Substitutions in a minibinder against a YqeG family phosphatase

Our target is the YqeG family HAD IIIA-type phosphatase from Dielma fastidiosa.

Here is its sequence: MFDYLKPDLQIASYQQLDVGMLQRAGIELLICDIDNTLAVHDEKLPGANVSEFVRKVQAANLKFCLISNNREERVRQYGEALGVRSYAFALKPMKHTYRKILNDFQVDAHQCACLGDQLLTDGLGAKRMKMLMILSQPLSEKDIIYTRINRHAERWILKQFEKR

And here is the starting minibinder: MSIEEETPDERRNRIIVERAEPLFRPYIAFLDRMDEEGPESPDGVRRVKAGYPAFRLTLFAIIS

Modelled complex:
């Protein structure tokens, strides 16, 4: 039905990610969204929990980077505070930024996992690149009208997979 | 052949799926064309930004 949109994993938050499982599955790079995936509301800098999460990922020998459709200043500031590479203005679900990430980290798409909260940007981007897609619940319910429209459509899409 | 009776909710969902699925194929093809043209072109960026909202609103109208 819409199998090309089905996330490979669904978790409540980034803190529940089984990093060891990713390592054992041959994943070498975790590509992670910022807003509503790691950052709550208008958080400008990563909190202690996010910093600890990144350290846990890196301790499992996984590379880590940030990807965001947000503007460069926001994304760079967040990435610098975590000490990781970041990619702003990514235009998810387009492939351009994902291809740049593959080249910069010298990995193949099948060695990548993507973590994000939006099916039609993060999920579609990952699946179009043939990367593993991990869908998390949004950390904040503060949404504009157009984002709420997306959430409604996304919930309906995910419901189609539950009938299987 | 016996036809299994569909509940009203099952019928509504089937009709929604039939109307929604044809939107996704052209949208994926649109994204593929934009990827081929290059994301750095000013025209390509504008078309992606315009195309995604239109797709979302149409899908919402069908699902609602």
């Amino acid at each position: 039905m819409f199998d090309y949109l089905k996330p490979d994993l669904q978790i409540a938050s980034y803190q529940q990610l089984d990093v060891g499982m990713l390592q054992r599955a041959g994943i070498e790079l975790l590509i992670c969204d910022i807003d509503n995936t790691l950052a709550v509301h208008d958080e400008k800098l990563p909190g202690a929990n996010v910093s600890e999460f990144v350290r846990k990922v890196q301790a499992a020998n996984l590379k880590f980077c940030l990807i965001s459709n947000n503007r460069e200043e926001r994304v760079r500031q967040y990435g610098e505070a975590l000490g990781v590479r970041s990619y702003a203005f990514a235009l998810k679900p387009m492939k351009h930024t994902y291809r740049k990430i593959l080249n910069d980290f010298q990995v193949d798409a099948h060695q990548c996992a993507c973590l994000g909260d939006q099916l039609l940007t993060d999920g579609l981007g990952a699946k179009r690149m043939k990367m593993l897609m991990i869908l998390s619940q949004p950390l904040s319910e503060k949404d504009i009208i157009y984002t709420r429209i997306n959430r409604h459509a996304e919930r309906w899409i995910l419901k189609q997979f539950e009938k299987r | 052949m016996s036809i299994e009776e569909e509940t009203p909710d099952e019928r509504r969902n089937r009709i929604i799926v039939e109307r929604a699925e044809p939107l996704f194929r052209p949208y994926i093809a649109f994204l593929d064309r934009m990827d081929e043209e290059g994301p750095e072109s000013p025209d390509g960026v504008r078309r992606v930004k315009a195309g995604y909202p239109a797709f979302r609103l149409t899908l919402f109208a069908i699902i609602s």

Every structure and outcome we discuss is a computed prediction, with no experiment behind it.

We begin with the starting design as our template, meaning the best design so far. The substitution D35M is predicted to reduce affinity for the target. D35, on the binder's first helix, lies against target M94 and K95, hydrogen-bonds to the K95 backbone and forms a salt bridge with target R128. Methionine cannot stand in for a carboxylate in those polar interactions, which may be why the mutant has no reliable placement on the target. We keep the aspartate.

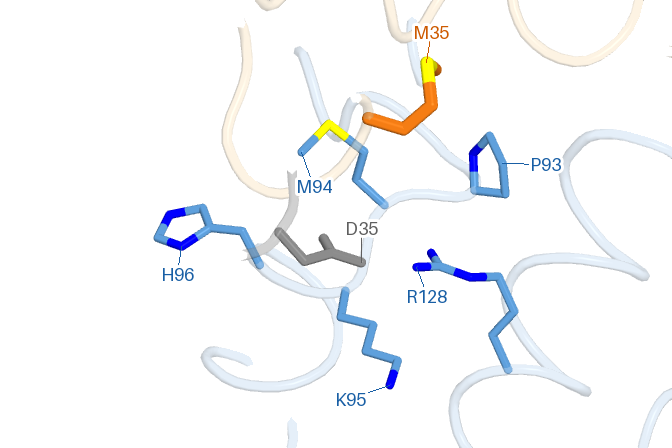
D35M is laid onto the template's pose near target M94, K95 and R128, with the old side chain in gray, the new one in orange and target residues in blue. Only one of the repeated predictions is pictured each time, with dashes for its possible hydrogen bonds; the text counts only contacts that most of the models share.

The mutant F24V performs worse than the template in the prediction. Binder F24, also on the first helix, nestles among target F2, L5 and I157. Valine is still hydrophobic, but it is probably too short to span this patch, and no dependable complex emerges. The phenylalanine stays.

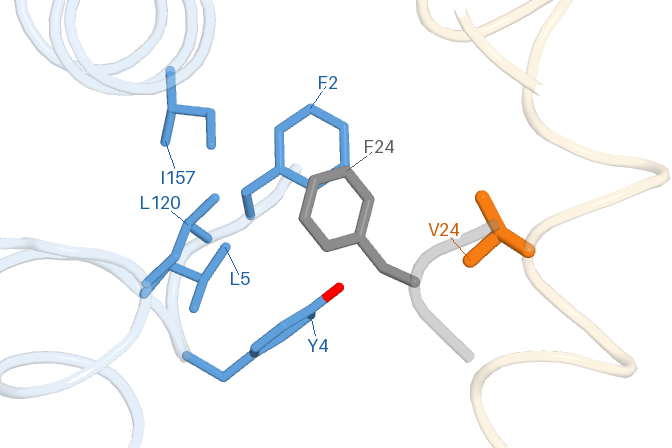
F24V is laid onto the template's pose beside target F2, Y4, L5 and I157.

Now take E21A together with Y27F: the computed consequence for complex formation is a loss. In the template, these first-helix residues touch the target, E21 at F2 and Y27 at L124. One substitution removes most of a side chain and the other removes a hydroxyl. The mutant's position on the target is uncertain, so we cannot tell which matters, and neither is kept.

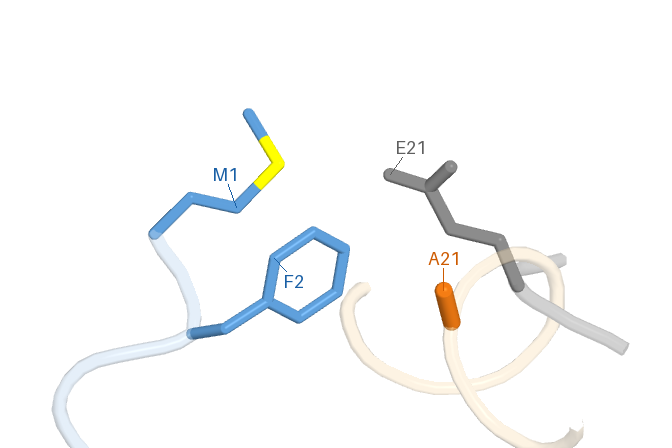
The binder's E21A substitution is shown with target M1 and F2.

Should we adopt E40M and K49R, the target is expected to be held far more tightly. E40, in the loop between the binder's helices, touches target H96 and hydrogen-bonds to it. Methionine gives up that bond but stays against H96 and also reaches target F89 and L91, while neighbouring binder P39 loses touch with H96. On the second helix, R49 rests on target F89 just as the lysine does. A flexible nonpolar chain meeting a greasy surface is a plausible explanation, although neither substitution is tested alone. Both enter the template.

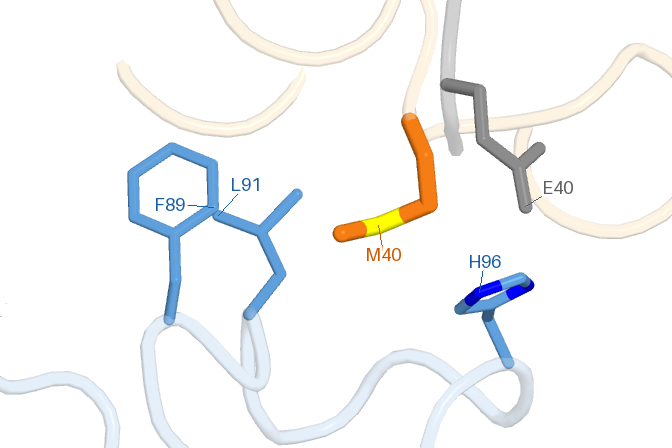
E40M appears beside target F89, L91 and H96.

Compared with this new template, V45M is predicted to weaken binding. V45, on the binder's second helix, sits against target F89 and L91, and methionine meets the same partners. The contacts therefore leave the loss unexplained, though a compact side chain may simply fit more easily. We keep valine.

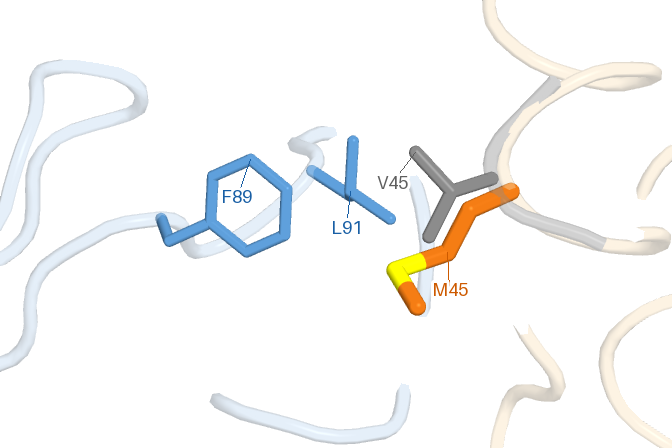
V45M is shown with target F89 and L91.

The mutant carrying L31W and F55I fares far worse than the template in the modelling. Binder L31, on the first helix, is tucked among target P93, M94, L124 and R128, with its backbone hydrogen-bonded to R128. Binder F55, on the second helix, leans on target L120. Tryptophan may crowd the first site, or isoleucine may cover the second poorly, but there is no trustworthy model of the bound mutant to consult. Both are set aside.

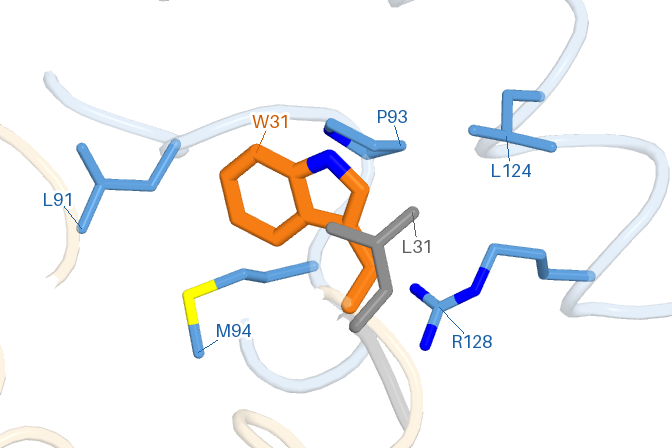
L31W is shown among target P93, M94, L124 and R128.

For V17R, the predicted effect on complex formation is essentially none. V17, on the binder's first helix, contacts target M1 and W156. Arginine instead lies along target F2 and hydrogen-bonds to Q160, while approaching the like charge of target R164. Binder N13 loses its own bond to Q160, and binder F24 trades target Y4 for M1. The gains and losses appear to cancel, and the template is unchanged.

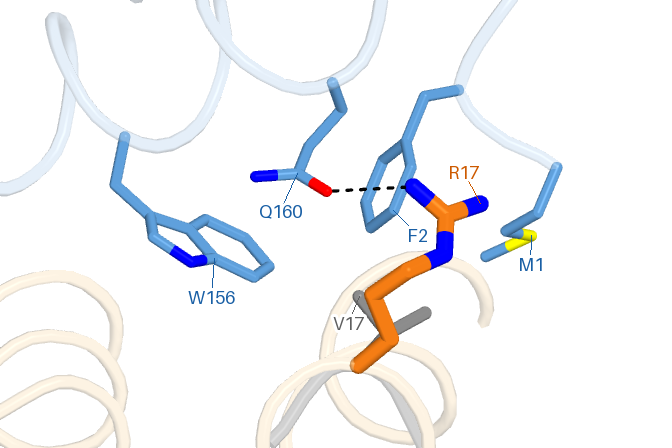
V17R is drawn with target M1, F2, W156 and Q160.

If we make R49W and L59V, we can expect a much weaker hold on the target. Both positions are on the binder's second helix, where R49 meets target F89 and L59 meets target A153. Tryptophan brings rigid bulk, while valine shortens the reach and is less comfortable in a helix. Either could contribute, and the mutant cannot be placed with any certainty. We take neither forward.

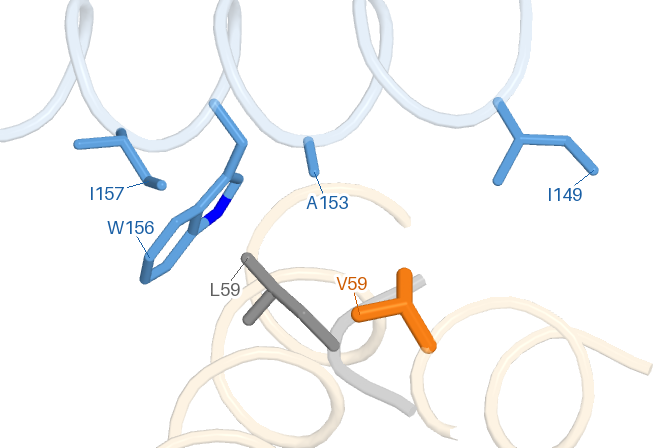
L59V is shown with target I149, A153, W156 and I157.

The pair N13F and I16V is predicted to reduce affinity sharply. On the template's first helix, N13 hydrogen-bonds to target Q160 and I16 rests on target W156. In the mutant the binder shifts, so that F13 lies against target Y146 and I149 and V16 has no consistent partner. Binder A20 leaves target W156, binder F24 exchanges target I157 for L124, and binder L31 loses L124. The new aromatic contact seems a poor trade for the original arrangement, and the template stands.

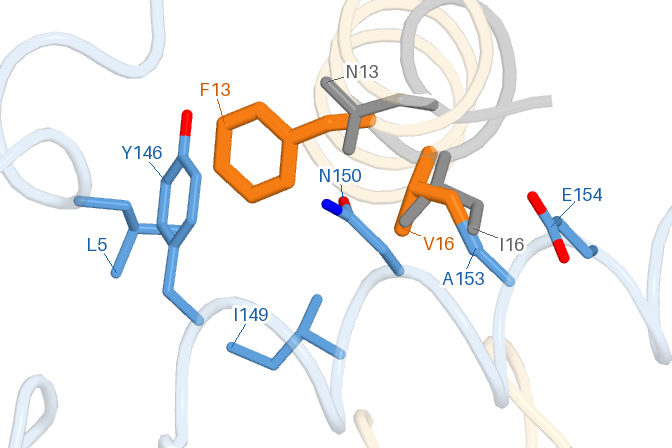
N13F and I16V are shown with target Y146, I149, N150 and A153, the old binder laid onto the new pose.

With E21S and F24L, the modelled performance is far below the template's. Binder E21 currently touches target M1, and the ring of binder F24 contacts target F2, Y4, L5 and I157. Both replacements are smaller, and no convincing complex forms. Leucine may fill the ring's space poorly, as we suspect of valine, but the serine could share the blame. Neither is retained.

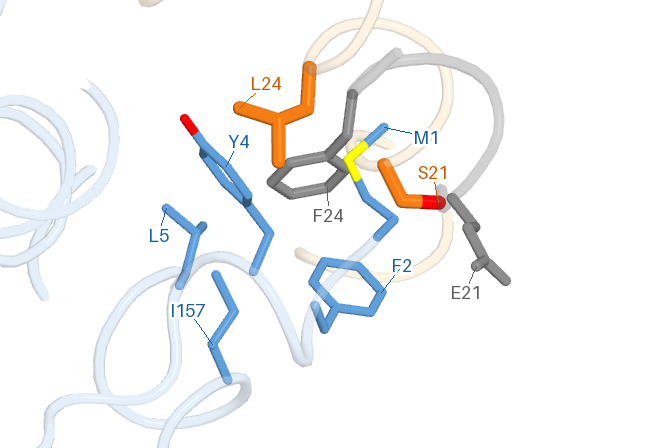
F24L and E21S appear with target M1, F2, Y4, L5 and I157.

Next come F24R and P39F, and their computed consequence for binding is a large loss. Arginine would bring a charge into the hydrophobic surroundings of binder F24. In the loop, phenylalanine replaces a proline that touches target M94 and restricts the binder's backbone. Either might be disruptive, but the bound arrangement is too uncertain to say more. The template stays as it is.

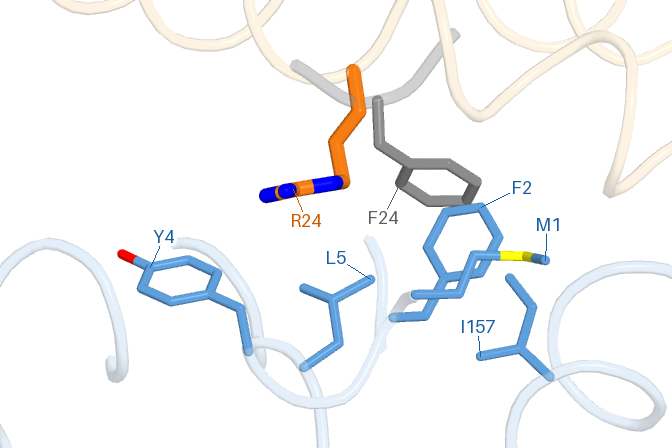
F24R is drawn beside target F2, Y4, L5 and I157.

Should L59Y be adopted, the target is predicted to be held far more weakly. Binder L59 sits against the small target residue A153, whereas tyrosine finds no lasting contact and the binder changes position. Binder V17 picks up target F2, but N13, P39 and F60 lose their contacts with target Q160, M94 and H152, respectively. The site probably cannot accommodate a larger, polar-tipped ring, so leucine remains.

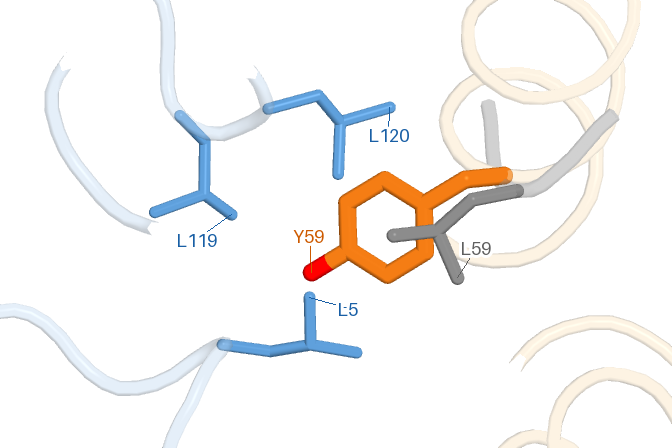
L59Y is shown with target L5, L119 and L120, the old binder laid onto the new pose.

F24V, made now in the template carrying M40 and R49, is again predicted to lower affinity. This time we can inspect the complex. Valine touches target M1 and F2 but misses Y4, L5 and I157, which the ring reaches. Among other rearrangements, binder I28 and L31 lose target L124 while binder Y27 gains it. This supports the idea that valine underfills the patch, and we keep F24.

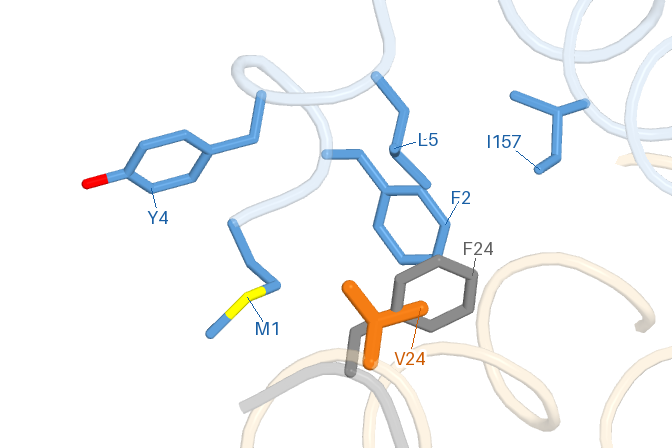
F24V appears with target M1, F2, Y4, L5 and I157.

The P53A mutant outperforms the template in the prediction. At this second-helix position, proline and alanine alike only graze target Y146. Elsewhere, binder E21, L31 and M34 actually lose contact with target M1, L124 and M94, so the contacts do not account for the gain. Proline lacks the backbone amide hydrogen that a regular helix uses, and alanine may allow a better-formed helix. A53 joins the template.

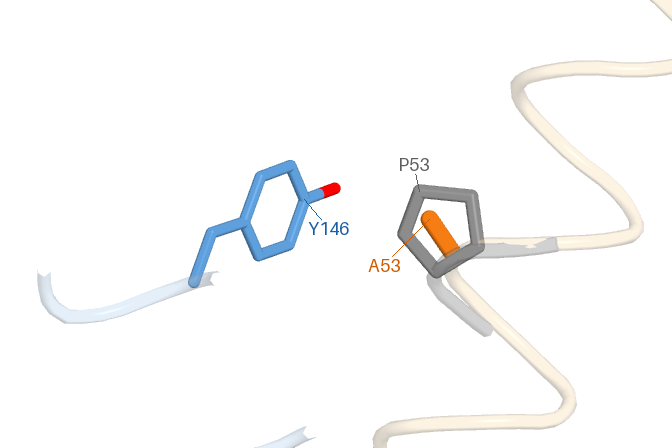
P53A is shown next to target Y146.

For L31Q, the modelled result is a large loss in binding. Glutamine still lies against target P93 and R128, but the hydrogen bond from the binder's backbone to R128 disappears. Binder I28, P39 and M40 also let go of target L124, M94 and F89, although binder M34 regains M94. A polar amide seems to seat this region less well than a nonpolar leucine does, and L31 stays.

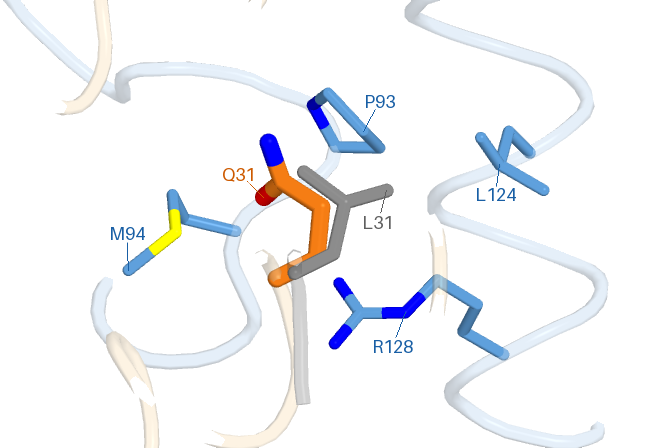
L31Q is drawn among target P93, M94, L124 and R128.

If I28D and L31W go in together, the expected hold on the target is much weaker. On the binder's first helix, position 28 swaps a hydrophobic contact with target L124 for contact and a hydrogen bond with target Y4. W31 keeps target P93 and the backbone bond to R128, and adds M94, but no longer nestles against R128. Nearby, binder F24 loses target Y4 and binder D35 loses M94. A charge beside nonpolar surface could be costly, as could the extra bulk. Tryptophan is not tested alone here, and we drop both.

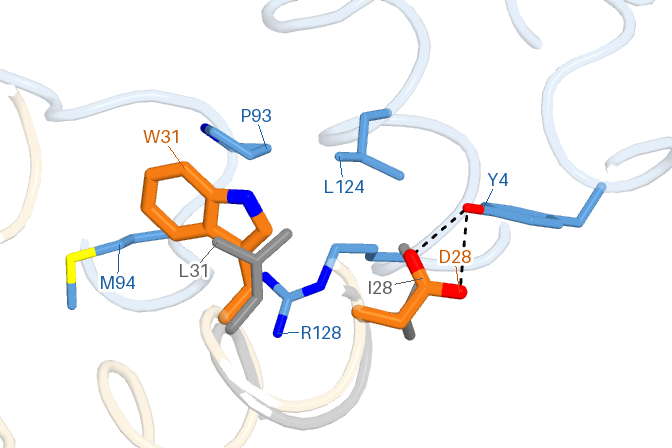
L31W and I28D are shown with target Y4, P93, M94, L124 and R128.

I16A with R56T is predicted to enhance affinity over the template. Alanine at binder position 16 still reaches target W156. On the second helix, R56 touches target L120, hydrogen-bonds to N150 and forms a salt bridge with E154; threonine exchanges all of that for a hydrogen bond to target Y146. Binder Y52 and A53 now settle against Y146 too, and binder L31 regains target L124, while M40 and R49 leave target F89. The shorter side chains may let the helices sit closer, though we cannot divide the credit. Both are carried forward.

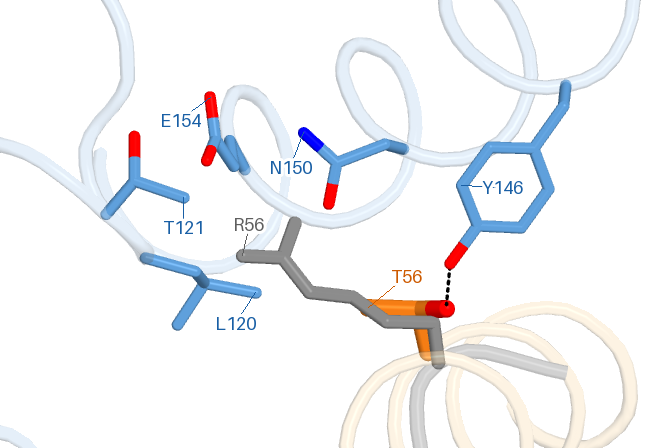
R56T appears with target L120, Y146, N150 and E154.

The I63V mutant is computed to perform on par with the template. Near the end of the binder's second helix, I63 contacts target H152, A153 and W156, while valine retains only W156. The extra reach apparently adds little at this edge, and the template keeps isoleucine.

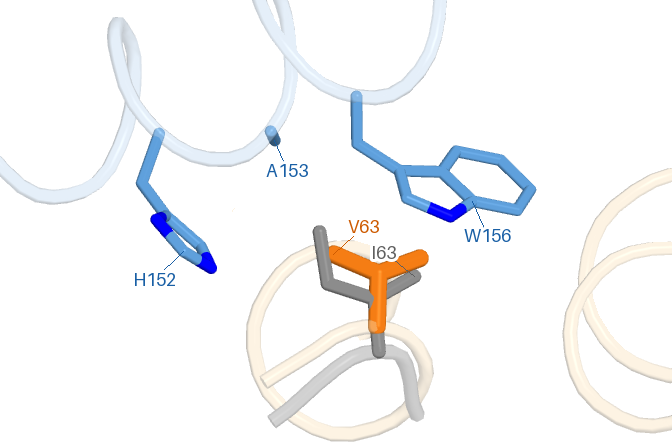
I63V is shown beside target H152, A153 and W156.

With V17L, the predicted consequence for complex formation is no real difference. Binder V17 now touches target F2 and W156, and leucine keeps both while adding target M1. As with arginine earlier, the position seems tolerant of a longer side chain without profiting from it. Valine stays.

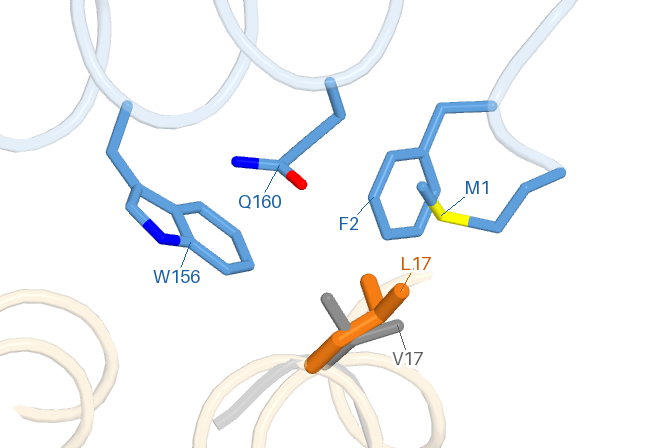
V17L is drawn with target M1, F2, W156 and Q160.

The best design overall therefore carries I16A, E40M, K49R, P53A and R56T. It is predicted to bind far better than the starting design, and its interface is modelled with confidence.

Here is its sequence: MSIEEETPDERRNRIAVERAEPLFRPYIAFLDRMDEEGPMSPDGVRRVRAGYAAFTLTLFAIIS

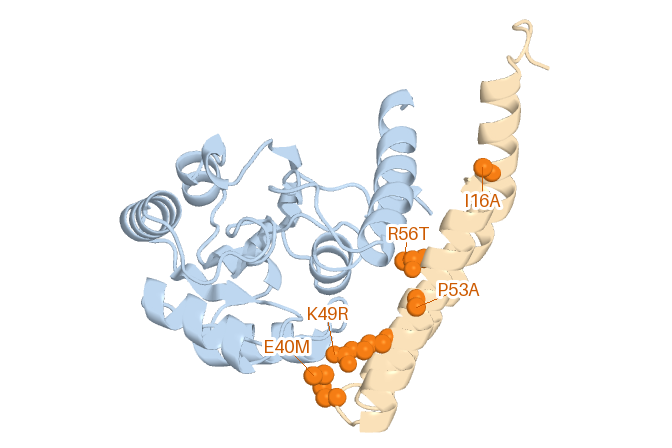
The whole final complex is shown with the target in pale blue, the binder in pale orange and the side chains that differ from the start as orange spheres.

So what does this target want from a binder? On the first helix, the predictions favor a phenylalanine at position 24 to span target F2, L5 and I157, a leucine at 31 against target P93, L124 and R128, and an aspartate at 35 to engage the target's K95 backbone and R128. On the second helix, they favor a compact valine at 45 beside target L91 and a leucine at 59 against target A153. A single substitution at each of these positions weakens predicted binding.

The predictions also favor alanine over proline at binder position 53. With less certainty, because each arrives with a partner substitution, they favor a methionine at 40 over target L91 and H96, alongside R49, and a small hydrogen-bonding threonine at 56 facing target Y146, alongside A16. Binder positions 17 and 63 tolerate the changes tried.

What the predictions discourage is shrinking the binder's side chain at 24, making 31 polar, removing the carboxylate at 35, lengthening 45 or putting a bulky polar ring at 59. They also warn against trusting a new contact for its own sake: against this target, an added interaction seems to be worth little if these anchoring residues are unseated along the way.